User: The target is a STAS/SEC14 domain-containing protein from Alteromonadaceae: MNRETLYQLHVSGNVLCVQLRHIWSKQVVRKVFADVKVAVSGIQHQPWAAYVDMRDWIMPTMEALEDFQLIYDWCAANNQTHEATVCKFAMQERIVRESSSYDPEFHFYTQQPEQAEAWLKQQGFDFTLPDF

The starting nanobody, numbered sequentially along its chain, is: EVQLVESGGGLVQPGGSLTLSCAASGSLFGVVAMAWYRQAPGKKRELVAGIVDDGITIYMDSVKGRFTISRDNAKNSVYLQMNSLRAEDTAVYYCAAHRVVGDDNDIYWGQGTLVTVSS

Reply: All structures and binding effects here are computational predictions, not experimental measurements.

User: Binder Phe29 in CDR1 has no steady target contact, while binder Ile58 in CDR2 rests against target Ile23. How would you characterise the impact of Phe29Ser+Ile58Arg on the bound state?

Reply: It is predicted to be greatly destabilised, so the parent sequence stays. The mutant has no reliable pose, and neither substitution can be blamed alone.

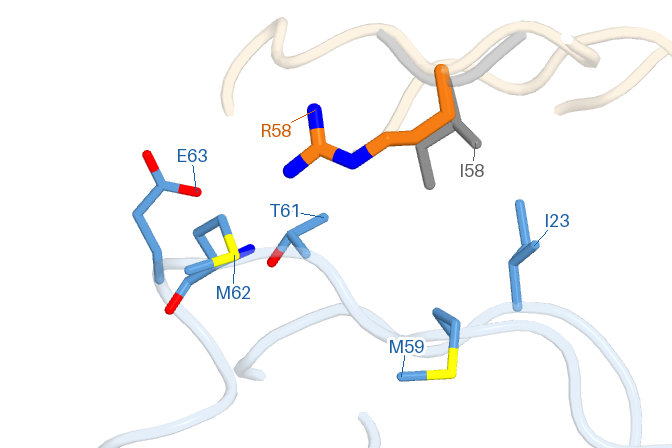
Ile58Arg overlaid on the parent pose near target Ile23 and Met59, with the old side chain gray, the new one orange and target residues blue. Each close-up shows one of several predicted models, with close polar atoms joined by dashes; the text counts only contacts that most of the models share.

User: In CDR3, Gly102's backbone hydrogen-bonds to target Lys31, while Asn105 touches target Thr5 and Tyr7 and bonds to the backbone of Leu6 and Tyr7. How would binding shift with Gly102Ala+Asn105His?

Reply: It would likely weaken sharply, and the parent sequence is kept. The new contacts are uncertain, but the loop may need glycine's flexibility or asparagine's compact amide.

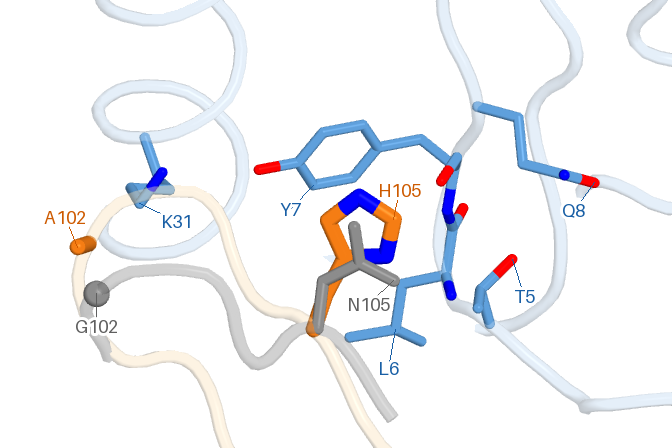
Gly102Ala+Asn105His on the parent pose, near target Leu6, Tyr7 and Lys31.

User: Asp53 in CDR2 hydrogen-bonds to target Gln27, and binder Asn105 to the target backbone. Does Asp53Asn+Asn105Pro strengthen binding?

Reply: No, predicted binding gets weaker, so both are dropped. No clear pose emerges, though proline lacks both a backbone NH and a side-chain amide, which could disrupt pairing with target Leu6.

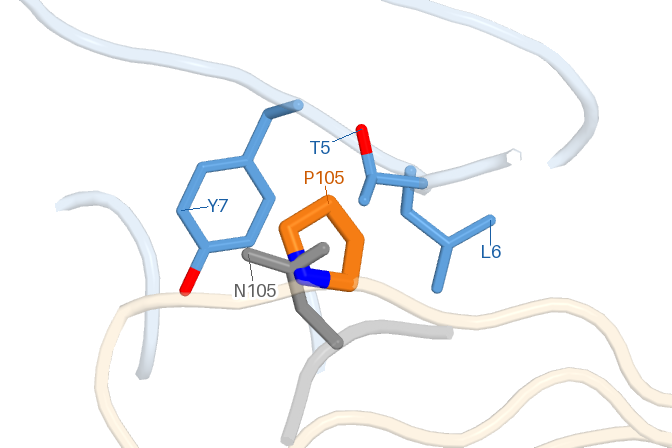
Asn105Pro on the parent pose, beside target Thr5, Leu6 and Tyr7.

User: Ile56 in CDR2 contacts target Thr61 and Glu63, and Val100 in CDR3 contacts target Lys31. Would you expect Ile56Leu+Val100Thr to destabilise the complex?

Reply: Yes, it is likely much less stable, and the parent sequence stands. The pose is unresolved; altered branching or a new hydroxyl might spoil the packing.

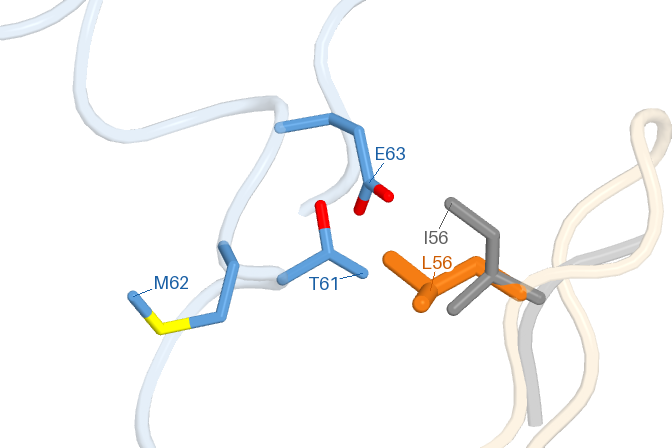
Ile56Leu on the parent pose, beside target Thr61, Met62 and Glu63.

User: How does Ile56Met+Asn105Tyr affect the bound state, given that the old residues lie against target Thr61 and Tyr7, respectively?

Reply: It is predicted to be destabilised, and the mutant is set aside. Without a dependable pose, I can only suggest that tyrosine is too bulky to fit along the target backbone.

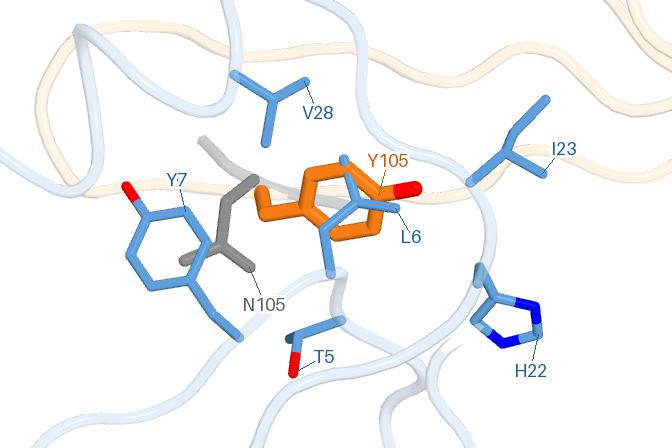
Asn105Tyr on the parent pose, near target Leu6, Tyr7 and Val28.

User: Binder Ile58 meets target Ile23, and binder Asn105 pairs with target Leu6. How would binding shift with Ile58Gly+Asn105Asp?

Reply: It would likely weaken greatly, so neither is kept. The geometry is uncertain, but glycine removes a packing side chain and aspartate loses the amide's hydrogen-bond donor; either could matter.

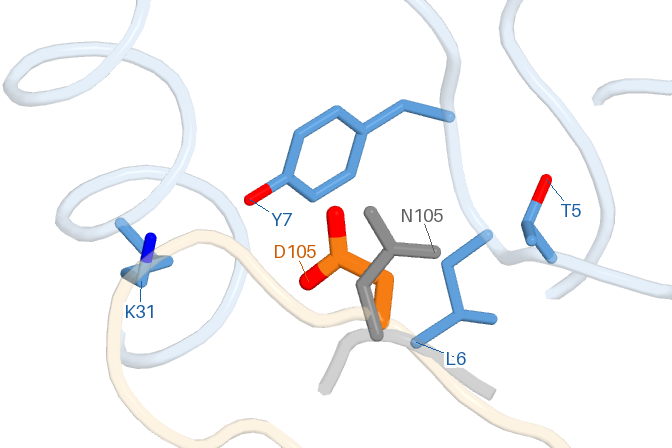
Asn105Asp on the parent pose, near target Leu6, Tyr7 and Lys31.

User: Does Ile56Tyr+Val100Tyr strengthen binding, where isoleucine touches target Thr61 and Glu63 and valine touches target Lys31?

Reply: No, computed binding gets far weaker, and the parent sequence remains. The mutant cannot be placed reliably, perhaps because aromatic rings crowd these sites.

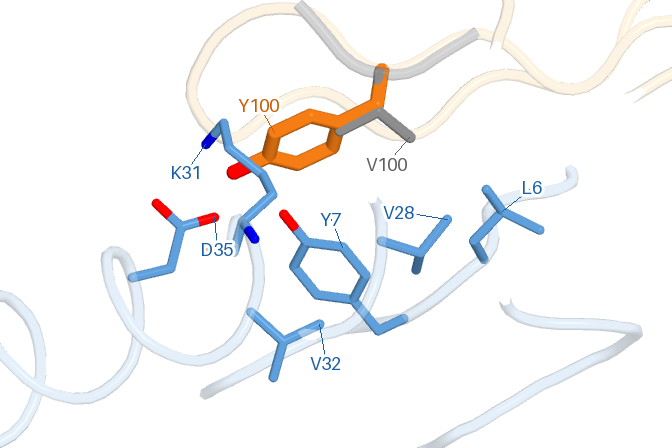
Val100Tyr on the parent pose, near target Val28, Lys31 and Asp35.

User: Val52 in CDR2 touches target Ser25. Ile107 in CDR3 pairs backbones with target Glu4 and rests on target Leu6 and His22. Would Val52Thr+Ile107Met destabilise the complex?

Reply: Yes, a large loss of stability is predicted, so both are discarded. New contacts are unclear. Position 52 may prefer a nonpolar side chain, or position 107 a short, branched one.

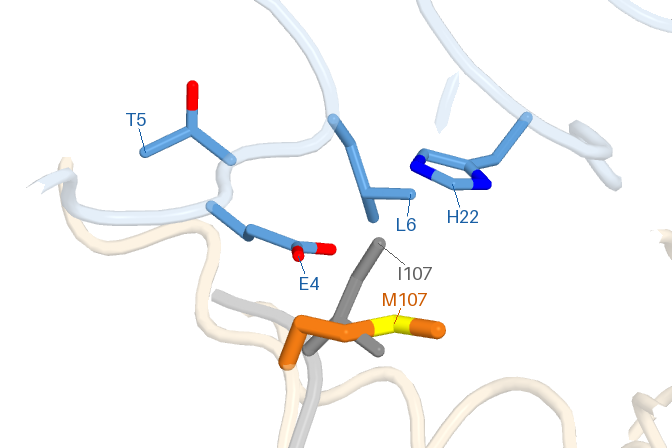
Ile107Met on the parent pose, beside target Glu4, Leu6 and His22.

User: His98 in CDR3 lies against target Leu6 and Ile23, and binder Asn105 bonds to that same leucine. What does His98Tyr+Asn105Asp do to the bound state?

Reply: It is predicted to be destabilised, leaving the parent sequence in place. No trustworthy pose shows whether the larger ring or the lost amide matters more.

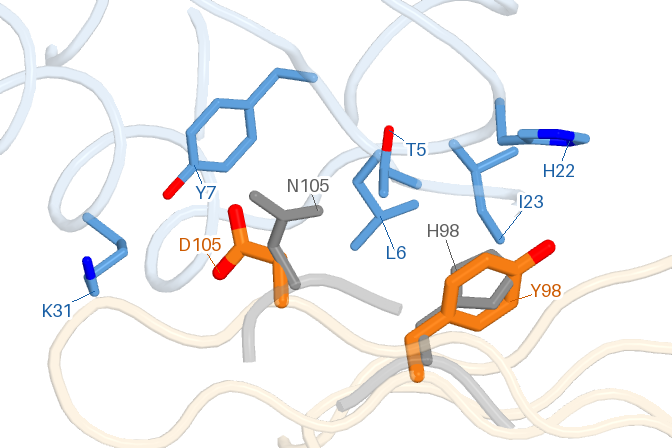
His98Tyr+Asn105Asp on the parent pose, near target Leu6, His22 and Ile23.

User: Binder Asp53 bonds to target Gln27, and binder Ile56 touches target Thr61 and Glu63. How would binding shift with Asp53Ser+Ile56Leu?

Reply: It would likely weaken markedly, so the pair is dropped. The pose is uncertain, and the old contacts do not readily explain so large a loss.

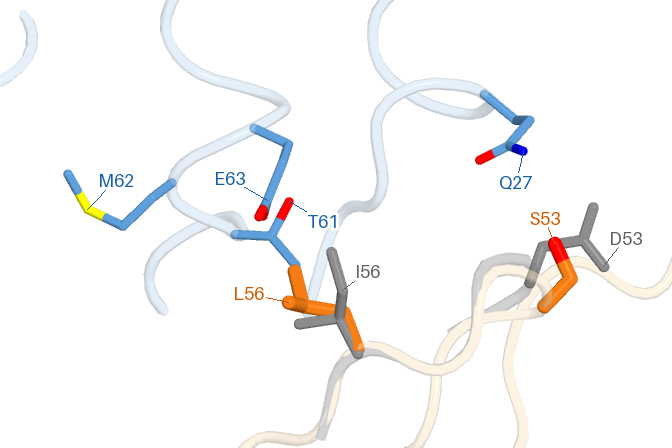
Asp53Ser+Ile56Leu on the parent pose, near target Gln27, Thr61 and Glu63.

User: Gly50 in CDR2 grazes target Ile23, and Asp106 in CDR3 forms a salt bridge with target Arg3. Does Gly50Thr+Asp106Asn strengthen binding?

Reply: No, predicted binding gets much weaker, and neither is retained. No firm pose emerges. Asparagine cannot form the salt bridge, but crowding at position 50 could also be responsible.

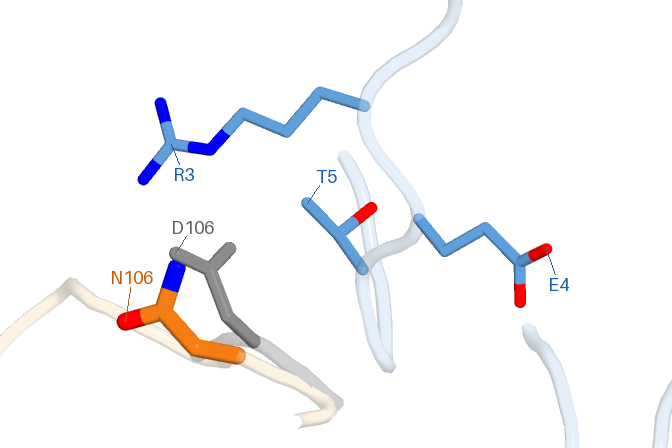
Asp106Asn on the parent pose, beside target Arg3, Glu4 and Thr5.

User: Val32 in CDR1 leans on target Gln27, and binder Val100 on target Lys31. Would you expect Val32Tyr+Val100Met to destabilise the complex?

Reply: Yes, it is likely destabilised, so both valines stay. The new contacts are unresolved, though compact side chains may fit this target helix better.

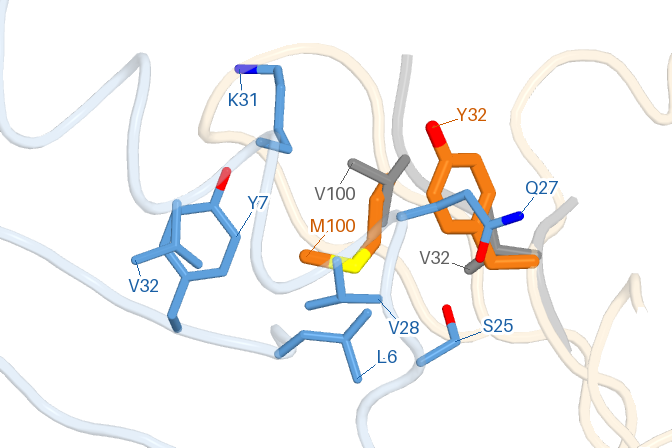
Val32Tyr+Val100Met on the parent pose, near target Gln27, Val28 and Lys31.

User: Binder Gly102 bonds to target Lys31, and binder Asn105 to target Leu6 and Tyr7. How would you characterise the bound state with Gly102Glu+Asn105Asp?

Reply: It is predicted to be strongly destabilised, and the parent sequence holds. The pose is unclear; any attraction to the lysine may be outweighed by lost flexibility or hydrogen bonding.

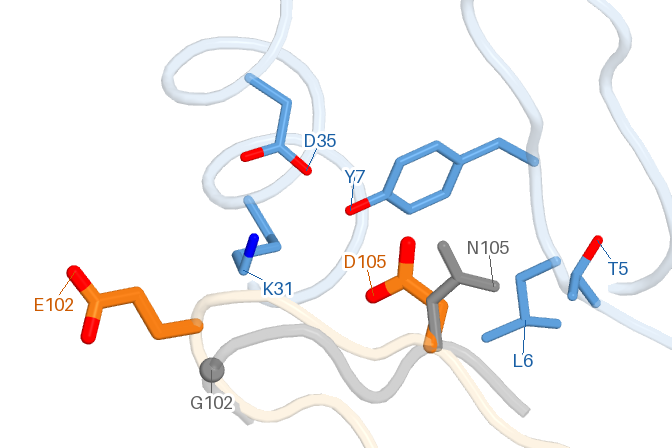
Gly102Glu+Asn105Asp on the parent pose, near target Leu6, Lys31 and Asp35.

User: Binder Gly50 brushes target Ile23, and binder Val100 rests on target Lys31. How would binding shift with Gly50His+Val100Gln?

Reply: It would likely weaken severely, so neither carries forward. There is no reliable pose, but histidine may lack room, or polar glutamine may pack less well than valine.

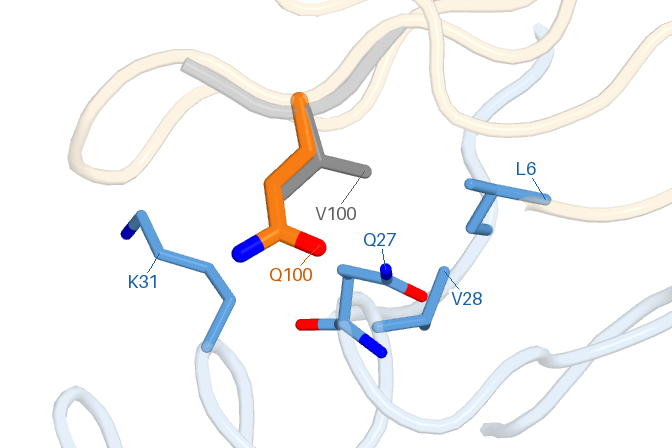
Val100Gln on the parent pose, near target Gln27, Val28 and Lys31.

User: Ala35 in CDR1 just reaches target Ile23, while binder Ile107 meets target Glu4, Leu6 and His22. Does Ala35Arg+Ile107Arg strengthen binding?

Reply: No, modelled binding gets far weaker, and the parent sequence is unchanged. The contacts are uncertain, but long, charged side chains probably suit these largely nonpolar spots poorly.

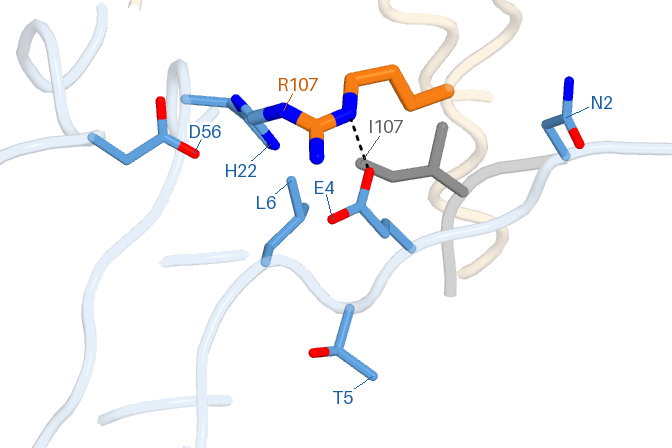
Ile107Arg near target Glu4, Leu6, His22 and Asp56.

User: Val101 in CDR3 has no lasting target contact, and binder Ile107 bonds to target Glu4 while touching Leu6 and His22. Would Val101Arg+Ile107Val destabilise the complex?

Reply: No, the complex is likely stabilised, and this mutant becomes the parent sequence. Val107 keeps isoleucine's contacts and also packs against target Glu4, while Arg101 makes no steady contact. The pose shifts: binder His98 gains contact with target His22, binder Leu47 leaves target Ile58, and binder Asp106 loses its salt bridge to target Arg3. The smaller, still branched valine may let CDR3 settle closer, though its effect is not separated from that of Arg101.

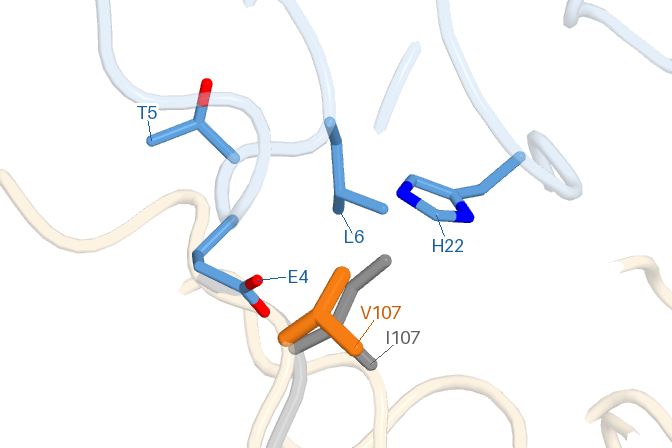
Ile107Val beside target Glu4, Thr5, Leu6 and His22.

User: In this parent sequence, binder Val52 only skims target Ile23 and Pro60, while binder Ile58 rests on target Ile23, Ile58 and Pro60. How does Val52Leu+Ile58Arg affect the bound state?

Reply: It is predicted to be stabilised, and both substitutions are kept. The pose moves again. Leu52 nestles against target Ile23 and Trp24, Arg58 hydrogen-bonds to the backbone of target Met59, and binder Leu47 regains target Ile58.

Leucine's longer reach may improve hydrophobic packing while arginine supplies a donor to the loop backbone, but neither earns sole credit. Ile58Arg also appears in the much poorer mutant with Phe29Ser, so the partner substitution or the parent sequence seems to matter.

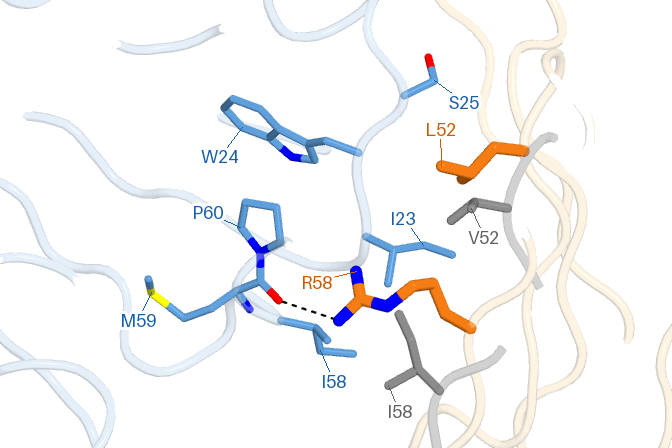
Val52Leu+Ile58Arg near target Ile23, Trp24, Met59 and Pro60.

User: Which design is best overall?

Reply: The one carrying Val52Leu+Ile58Arg+Val101Arg+Ile107Val is predicted to be far better than the start, with a confidently modelled interface: EVQLVESGGGLVQPGGSLTLSCAASGSLFGVVAMAWYRQAPGKKRELVAGILDDGITRYMDSVKGRFTISRDNAKNSVYLQMNSLRAEDTAVYYCAAHRVRGDDNDVYWGQGTLVTVSS

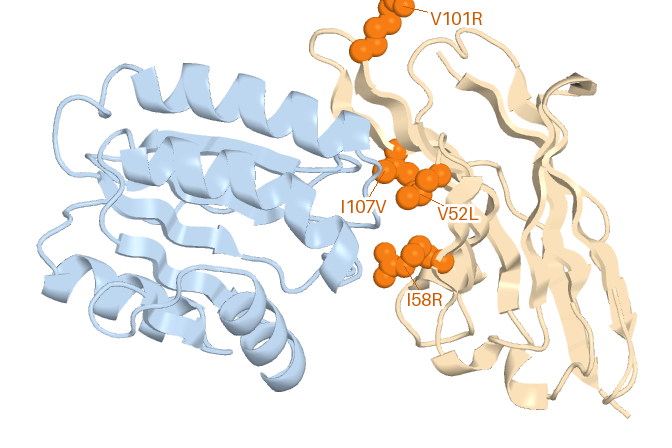
The whole final complex, with the target pale blue, the binder pale orange and the substituted side chains as orange spheres.

User: What does this target want from a binder?

Reply: The predictions favor a CDR3 that pairs with the target backbone, through Val107 at target Glu4 and Asn105 at target Leu6. Binder His98 lies against target Leu6, His22 and Ile23, while compact Val100 and Gly102 meet the target helix at Lys31.

They also favor nonpolar Leu52 against target Ile23 and Trp24, together with the donor Arg58 at target Met59. Binder Val32 covers target Ser25 and Gln27. From the framework, aromatic Tyr37 and Trp109 engage target His22, and Leu47 meets target Ile58.

The predictions disfavor mutants that replace Asn105, Val100, Gly50 or Gly102, or put a long side chain at 107, whereas the salt bridge to target Arg3 appears dispensable. Because every mutant pairs two substitutions, these preferences for single positions remain inferences.